# Shaping an antibody against a KTSC domain-containing protein

A helical lysine stands out at this site, offering both its side chain and its backbone to the antibody's long CDR-H3 loop. It belongs to the target, a KTSC domain-containing protein from a Verrucomicrobiota bacterium.

Target sequence: MNMYAHPVKLAAVDAEMFESVGYVDGSRSLFIKFRNAPALCFEKVPRFRYQGLLAAPRKDAYYKTFIKDQFIAKAVEFPAAG

Starting antibody Fv: VH: QVQLVQSGAEVKKPGSSVKVSCKASGGDYDYYHISWVRQAPGQGLEWMGWIVIQDGDTNYAQKFQGRVIITADESSNTAYMELNSLKSEDTAVYYCAKRMDDDDNDPESPNSSIFGIWGQGTMVTVSS VL: DIVLTQTPLSLPVSLGDQASISCRSSQSLQSSDLSNRLHWYLQKPGQSPKLLIYKLSNRASGVPDRFSGSGSGTDFTLKISRVEAEDLGVYFCSQSLLGLRTTFGAGTKLELK

The two are predicted to dock like this:
């Protein structure tokens, strides 16, 4: 048993800026793994913003419009894939 | 080339309401982030709020909170600004302006509202 | 809200003069990427405002290179190296640092002596 397991499951997405996203309902945390930048965790994000990001035809535009400057973000690291 | 075309001038009595429209056309942007900005005669520019037409997400300047309602109709790509309980000091030209899309792909580079395209303005006169 | 203070409020010039307009912010406009989020607009008589300079020093399309912007943090300057008749009007600085909420300076009127 991993004594600490990361609670977020990342889904791969078709975007230029980022490769995968995940959401944790309990903490309302949106995780984005960028292709060429540190991963970010956005705080207090409503679930519909995560769902909208997944559904958006141009996800980079959605991120820039509704996520980037709308929520407090902090850098995060994910465990290396084993 | 996007253009913003606003509804025509209005003359209103104190205590009434006005609703100004701003139709965006001629572009293929994913999202239209529209701000409303007013200018009383001989005065400066005063930001009132913004809306994203496609989503209806809004943000209001504190001065106008409770008196202004900004809405949109996605099917016509039109934003509306409604100002209630009009007073003589609300006499102004009301502009809509579109925020430029940010070309920067840096995920941590914060956006700015850079108004690259402005409507022609709508004069609203409030007199008794 | 972030307050922007422009000086002077009126700037009389002769054609060919150099002009400088100041904008001061009540708090830093420097973003986490070290860029400064200050913009300049020109409103000619009877017209809508037009974007002149964005993010401190970037000229909008069609803006001549006699216009330049500089500064950092809280102190910003718009300079016109040789004033032409088409430059007359009111200059506004603006910012939209958080939540894309915008404030404007009160304006500086550039006018002939």
């Amino acid at each position: 048993m991993n004594m600490y397991a990361h609670p977020v499951k990342l889904a791969a997405v078709d975007a230029e800026m980022f490769e995968s996203v995940g959401y944790v309902d309990g903490s309302r945390s949106l995780f984005i793994k960028f292709r060429n930048a540190p991963a970010l965790c956005f705080e207090k994000v409503p679930r519909f913003r995560y769902q909208g990001l997944l559904a958006a035809p141009r996800k980079d535009a959605y991120y820039k419009t509704f996520i980037k400057d709308q929520f407090i973000a902090k850098a995060v690291e994910f465990p290396a894939a084993g | 080339q996007v253009q913003l075309v606003q509804s025509g001038a209005e003359v209103k009595k104190p205590g009434s309401s006005v609703k100004v429209s701003c139709k965006a056309s001629g572009g293929d942007y994913d999202y239209y982030h529209i701000s409303w900005v007013r200018q009383a005669p001989g005065q400066g520019l005063e930001w009132m709020g913004w809306i994203v037409i496609q989503d209806g997400d809004t943000n209001y300047a504190q001065k106008f909170q409770g008196r202004v309602i900004i809405t949109a109709d996605e099917s016509s790509n039109t934003a509306y600004m409604e100002l209630n309980s009009l007073k003589s000091e609300d006499t102004a030209v009301y502009y809509c302006a579109k925020r430029m899309d940010d070309d920067d792909n840096d995920p941590e580079s914060p956006n700015s509202s850079i108004f690259g395209i402005w409507g022609q303005g709508t004069m609203v006169t409030v007199s008794s | 809200d972030i307050v922007l203070t422009q000086t002077p409020l009126s700037l009389p010039v002769s054609l060919g003069d150099q002009a400088s307009i100041s904008c001061r912010s009540s708090q830093s406009l420097q973003s986490s990427d070290l860029s400064n989020r200050l913009h300049w607009y020109l409103q000619k008589p009877g017209q809508s405002p037009k974007l002149l300079i964005y993010k401190l020093s970037n000229r909008a399309s069609g803006v001549p290179d006699r216009f330049s912007g500089s500064g950092s943090g809280t102190d910003f300057t718009l300079k016109i190296s040789r004033v032409e008749a088409e430059d007359l009007g009111v200059y506004f600085c603006s910012q939209s640092l958080l939540g894309l909420r915008t404030t404007f300076g009160a304006g500086t009127k550039l006018e002939l002596k």

Numbering runs sequentially along each chain, making that lysine target K64. All structures and outcomes here are computed predictions, untested by experiment. Each mutant is built on, and compared with, the best design so far, called the reference.

## Mutant 1

How would you characterise the impact of heavy-chain D55→V on the bound state?

Result: It is predicted to be destabilised, so the reference stays. In CDR-H2, D55 forms a salt bridge with target R49 and rests against target F66. Valine cannot pair with arginine, a plausible cost, although the mutant cannot be placed reliably.

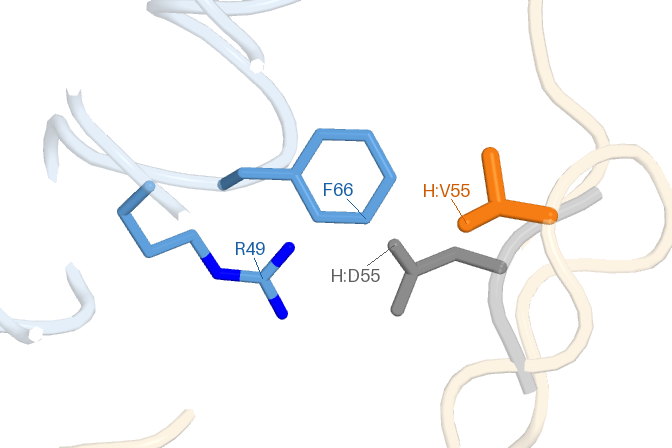
Heavy-chain D55→V, with the old side chain gray, the new one orange, and target R49 and F66 blue. The close-ups each come from a single predicted structure, whose polar contacts are dashed; the description keeps to bonds found in a majority of the models.

## Mutant 2

Is the light-chain L98→Y mutant worse at binding than the reference?

Result: No, they are predicted to be comparable, and leucine stays. Neither residue makes lasting contact from this CDR-L3 position, which may explain the tolerance.

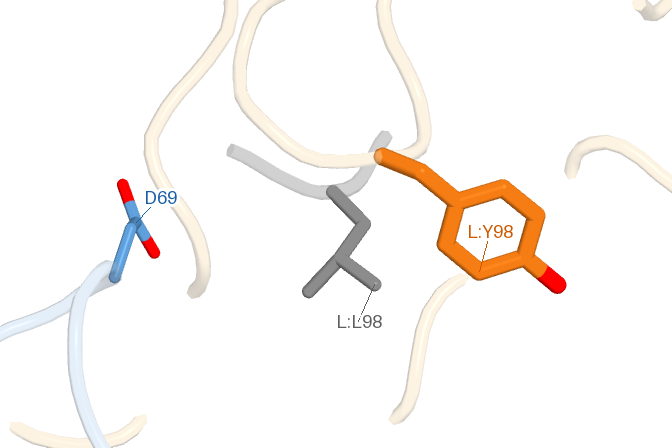
Light-chain L98→Y with target D69.

## Mutant 3

Is it true that heavy-chain V52→E/D102→Y would leave binding unaffected?

Result: No, predicted binding drops sharply, and the pair is discarded. In the reference, CDR-H2 V52 lies against target T65 and F66, while the backbone of CDR-H3 D102 hydrogen-bonds to target K64. A charge against an aromatic ring or extra bulk in the loop could be responsible, but the mutant's placement is uncertain.

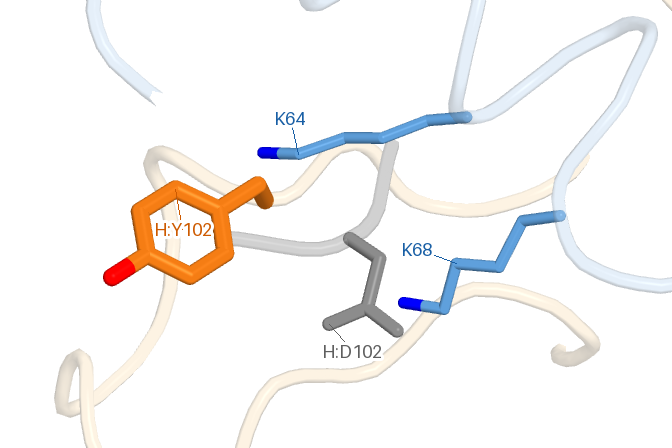
Heavy-chain D102→Y, laid onto the earlier design's pose, with target K64 and K68.

## Mutant 4

What does light-chain G99→Y do to the bound state?

Result: Its modelled stability is essentially unaltered, so glycine stays. This CDR-L3 glycine has no persistent contact, and tyrosine only grazes target D69 and Q70. Target K68 exchanges a hydrogen bond with heavy-chain N111 for one with the heavy-chain D106 backbone.

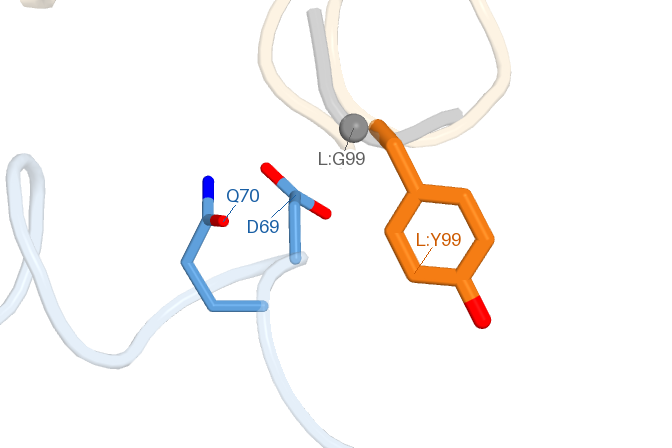
Light-chain G99→Y with target D69 and Q70.

## Mutant 5

Does the heavy-chain E108→L mutant bind less well than the reference?

Result: No, it is predicted to bind better and becomes the reference. The CDR-H3 glutamate touches target L40, whereas leucine also reaches target A37 and P38. This nonpolar patch probably suits a hydrocarbon better than a carboxylate. Hydrogen bonds around target K68 also rearrange, with new ones from heavy-chain D106 and S109.

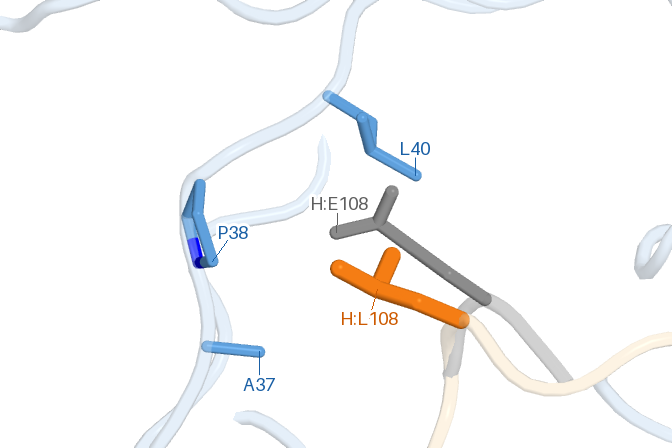
Heavy-chain E108→L with target A37, P38 and L40.

## Mutant 6

Would heavy-chain D104→E/D106→W leave binding unaffected?

Result: No, computed binding falls steeply, and neither mutation is kept. In CDR-H3, D104 skims target K64 and K68, and the D106 backbone hydrogen-bonds to target K68. Bulky tryptophan might distort the loop, but no dependable pose emerges and the two effects cannot be separated.

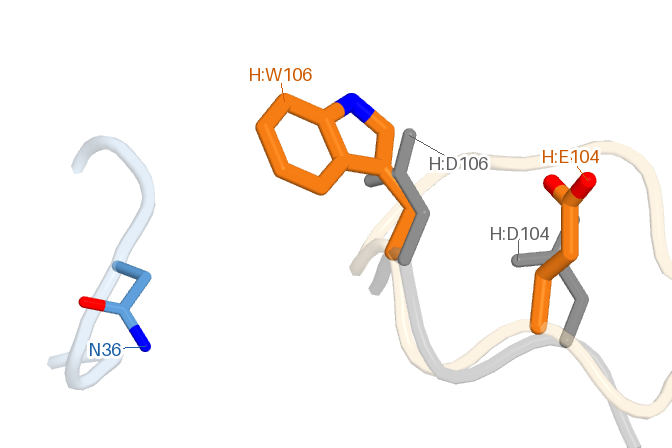
Heavy-chain D104→E/D106→W with target N36.

## Mutant 7

How does heavy-chain P110→G/light-chain L100→N affect the bound state?

Result: It is predicted to be stabilised, and both mutations carry forward. Before and after, the CDR-H3 position only brushes the target around D69, and the CDR-L3 position around Q70. Heavy-chain D102 and S112 gain packing against target K68 and D69 respectively, while heavy-chain P107 and L108 lose some. Glycine may let the loop resettle, though either mutation could be responsible.

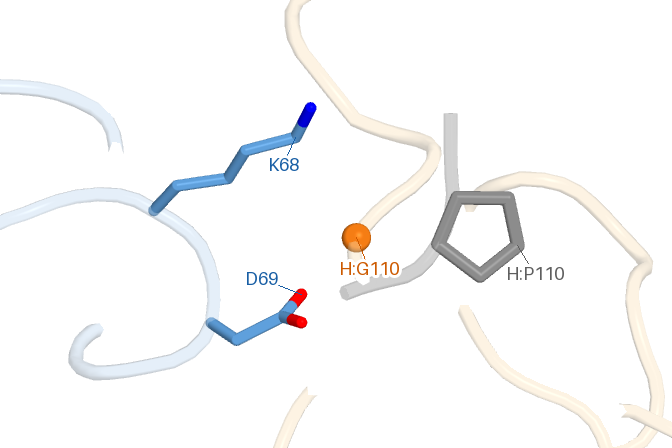
Heavy-chain P110→G with target K68 and D69.

## Mutant 8

Is the heavy-chain D57→T/S112→G mutant a weaker binder than the reference?

Result: No, it is modelled as stronger and becomes the reference. In CDR-H2, threonine replaces the salt bridge to target R49 with a hydrogen bond, suggesting that charge is dispensable here. In CDR-H3, glycine gives up serine's packing against target D69. Heavy-chain P107 regains packing with target Y63, but the contacts do not clearly explain the gain.

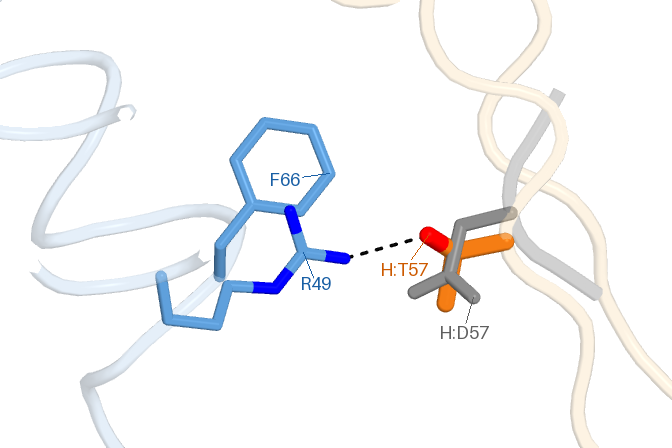
Heavy-chain D57→T with target R49 and F66.

## Mutant 9

Is it true that heavy-chain Y31→H/P107→L would make no difference to binding?

Result: No, binding is expected to weaken greatly, so the reference stands. CDR-H1 Y31 nestles against target A61, Y62, T65 and F66, and CDR-H3 P107 against target M17, F34, A37 and Y63. These largely nonpolar surfaces may need tyrosine's broad ring, proline's rigidity or both. The mutant has no trustworthy pose.

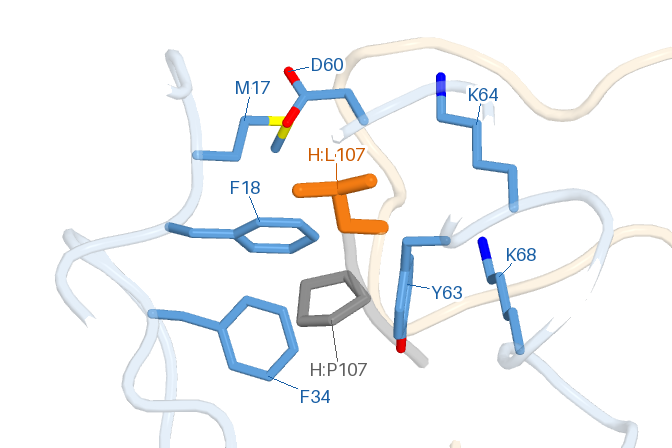
Heavy-chain P107→L with target residues including M17, F34 and Y63.

## Mutant 10

How would you describe the effect of heavy-chain H33→F on the bound state?

Result: Predicted stability is about the same, so the mutation is not adopted. The CDR-H1 histidine has no consistent contact, whereas phenylalanine meets target T65, and heavy-chain W50 now reaches target Q70. Added contacts need not bring added stability.

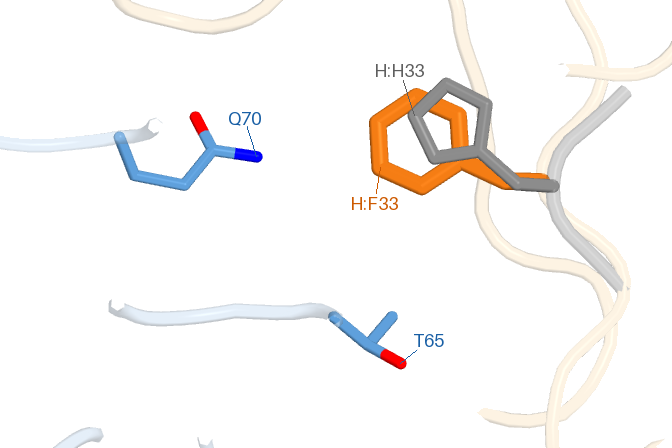
Heavy-chain H33→F with target T65 and Q70.

## Mutant 11

Is the light-chain G99→T/N100→L mutant worse at binding than the reference?

Result: Yes, it is predicted to be worse and is set aside. CDR-L3 position 99 keeps its backbone hydrogen bond to target D69, and leucine presses against target Q70, which asparagine only grazes. These contacts do not account for the loss.

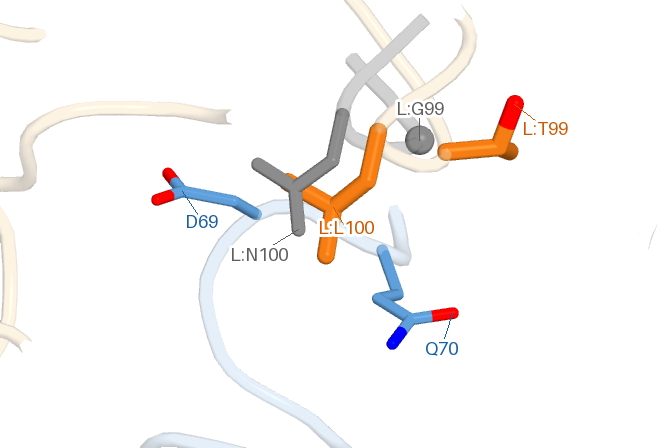
Light-chain G99→T/N100→L with target D69 and Q70.

## Mutant 12

Would binding be unaffected by heavy-chain H33→F/heavy-chain N111→V/light-chain S35→L?

Result: No, predicted binding rises, making this the reference. None of the replaced residues holds a steady contact. Now heavy-chain F33 meets target T65, the heavy-chain V111 backbone hydrogen-bonds to target D69, and heavy-chain R99 gains a salt bridge to that aspartate. CDR-L1 L35 remains unengaged. Since H33→F alone is neutral, the gain probably requires at least one of its companions.

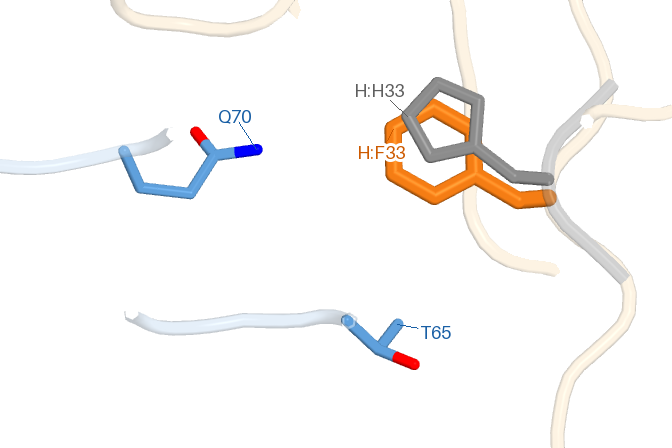
Heavy-chain H33→F with target T65 and Q70.

## Mutant 13

What is the impact of heavy-chain D102→R on the bound state?

Result: It is destabilised in the prediction, so aspartate stays. Although close to the like charge of target D69, this CDR-H3 aspartate contacts target K64 and forms a salt bridge with target K68. Arginine loses these contacts, and heavy-chain R99 loses its bridge to target D69. The lysines probably favour an acidic neighbour.

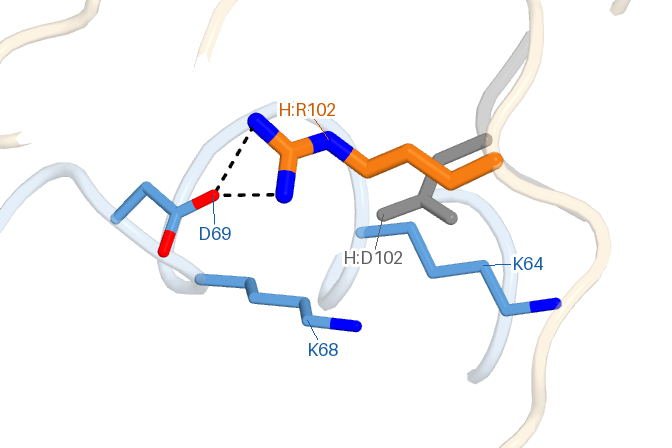
Heavy-chain D102→R with target K64, K68 and D69.

## Mutant 14

Does the heavy-chain N105→R/G112→E mutant bind less well than the reference?

Result: Yes, predicted binding is far weaker, and both CDR-H3 mutations are dropped. Arginine loses asparagine's hydrogen bond to target K64. Glutamate keeps the backbone bond to target D69 and adds a hydrogen bond to target Q70, but the heavy-chain R99 salt bridge disappears. Each mutation brings a charge near a like charge, so either could be costly.

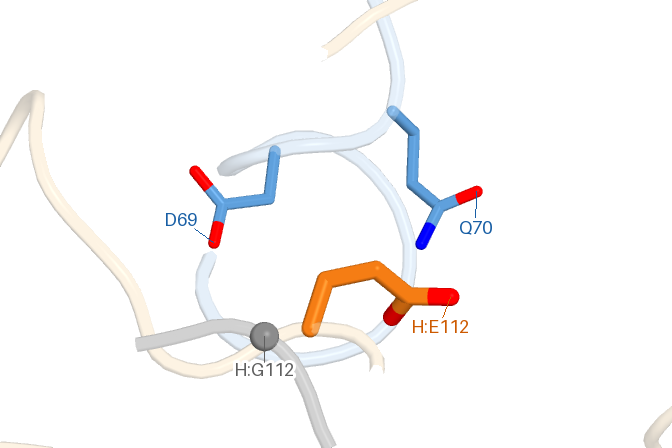
Heavy-chain G112→E with target D69 and Q70.

## Mutant 15

Is it true that heavy-chain V52→I/T57→S would leave binding unchanged?

Result: Yes, computed binding is essentially unaffected, and the reference stays. In CDR-H2, isoleucine adds target T65 to valine's contact with target F66. Serine loses threonine's packing against target F48 but keeps the hydrogen bond to target R49. Both swaps seem to preserve the chemistry that matters.

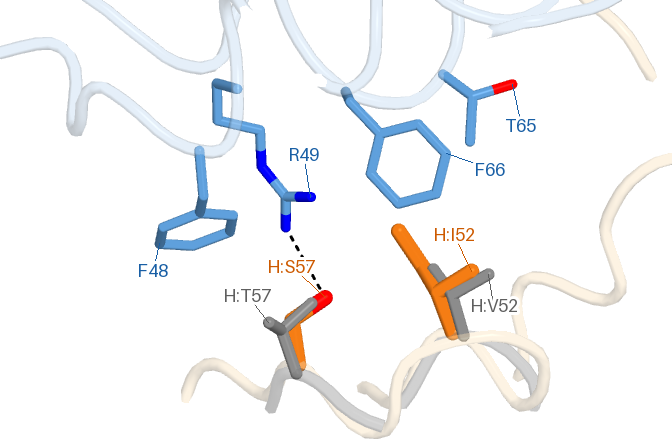
Heavy-chain V52→I/T57→S with target F48, R49, T65 and F66.

## Mutant 16

How does the bound state respond to heavy-chain R99→S/D103→I?

Result: It is predicted to be strongly destabilised, so neither mutation is kept. In CDR-H3, R99 pairs with target D69, while D103 only skims target K64. Neither replacement engages the target, and heavy-chain W50 and D104 also lose contacts. The missing salt bridge is a plausible cause, but isoleucine may disturb the loop too.

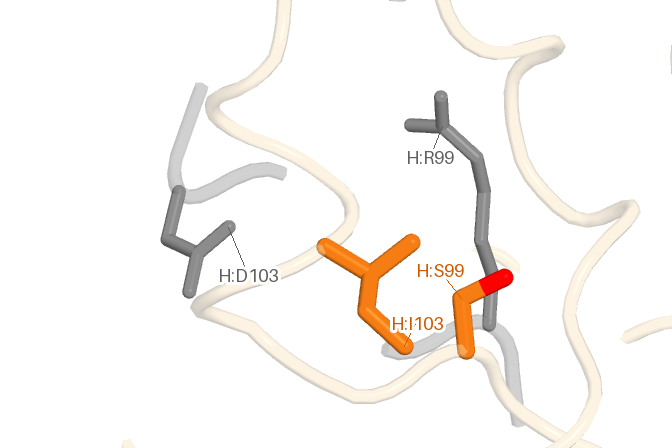
Heavy-chain R99→S/D103→I, with the old binder laid onto the new pose and no target residue near enough to draw.

## Mutant 17

Is the heavy-chain T57→S/light-chain N36→E mutant a poorer binder than the reference?

Result: No, they are modelled as comparable, and the reference holds. Serine again preserves the hydrogen bond to target R49, and CDR-L1 position 36 has no lasting contact either way. Target D69 loses a salt bridge with light-chain R37 but gains packing from light-chain L35, perhaps in compensation.

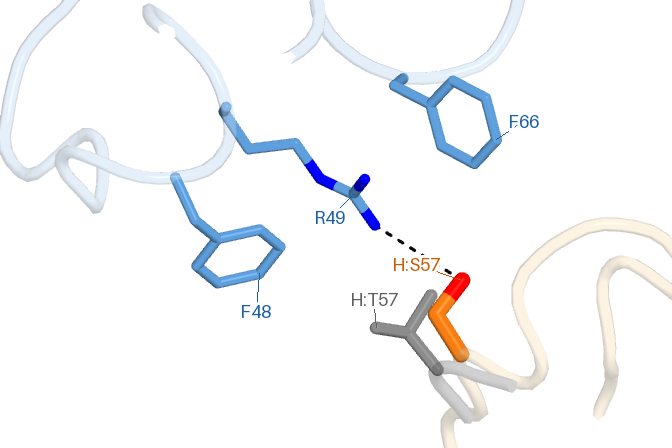
Heavy-chain T57→S with target F48, R49 and F66.

## Mutant 18

Would heavy-chain M100→Q leave binding as it is?

Result: Yes, predicted binding hardly moves, and methionine stays. Neither side chain engages the target steadily from this CDR-H3 position, which probably explains the indifference.

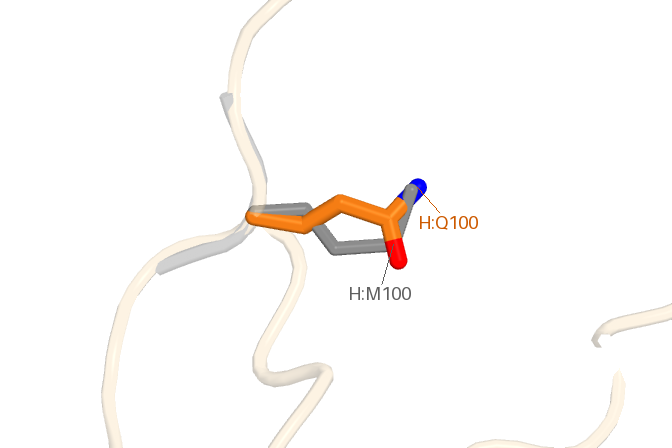
Heavy-chain M100→Q, with no target residue near enough to draw.

## What this target wants

The best design is mutant 12, predicted to bind far better than the start, with a confidently modelled interface. It carries heavy-chain H33→F/D57→T/E108→L/P110→G/N111→V/S112→G and light-chain S35→L/L100→N.

Final sequence: VH: QVQLVQSGAEVKKPGSSVKVSCKASGGDYDYYFISWVRQAPGQGLEWMGWIVIQDGTTNYAQKFQGRVIITADESSNTAYMELNSLKSEDTAVYYCAKRMDDDDNDPLSGVGSIFGIWGQGTMVTVSS VL: DIVLTQTPLSLPVSLGDQASISCRSSQSLQSSDLLNRLHWYLQKPGQSPKLLIYKLSNRASGVPDRFSGSGSGTDFTLKISRVEAEDLGVYFCSQSLLGNRTTFGAGTKLELK

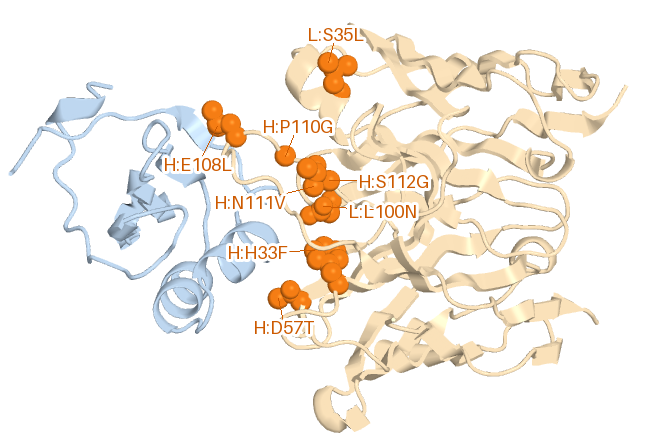
The whole final complex, with the target pale blue, the binder pale orange and side chains that differ from the start as orange spheres.

The predictions favour nonpolar packing on two surfaces. Heavy-chain Y31 and a branched hydrophobic residue at heavy-chain 52 cover the target helix around F66. Heavy-chain P107 and L108 cover target F34, A37, L40 and Y63, with leucine the only improvement traced to a single mutation.

They also favour complementary polar partners. Target R49 suits acidic heavy-chain D55 alongside threonine or serine at heavy-chain 57. Target K64 and K68 suit heavy-chain D102, N105 and the CDR-H3 backbone, while target D69 takes heavy-chain R99 and backbone hydrogen bonds from both chains.

The predictions argue against replacing the acid at heavy-chain 55 with a hydrophobe or reversing the charge at heavy-chain 102. Paired mutations suggest, less directly, avoiding like charges beside target K64 and D69, charge against target F66, bulky replacements in the acidic stretch of CDR-H3, and the loss of heavy-chain Y31, R99 or P107.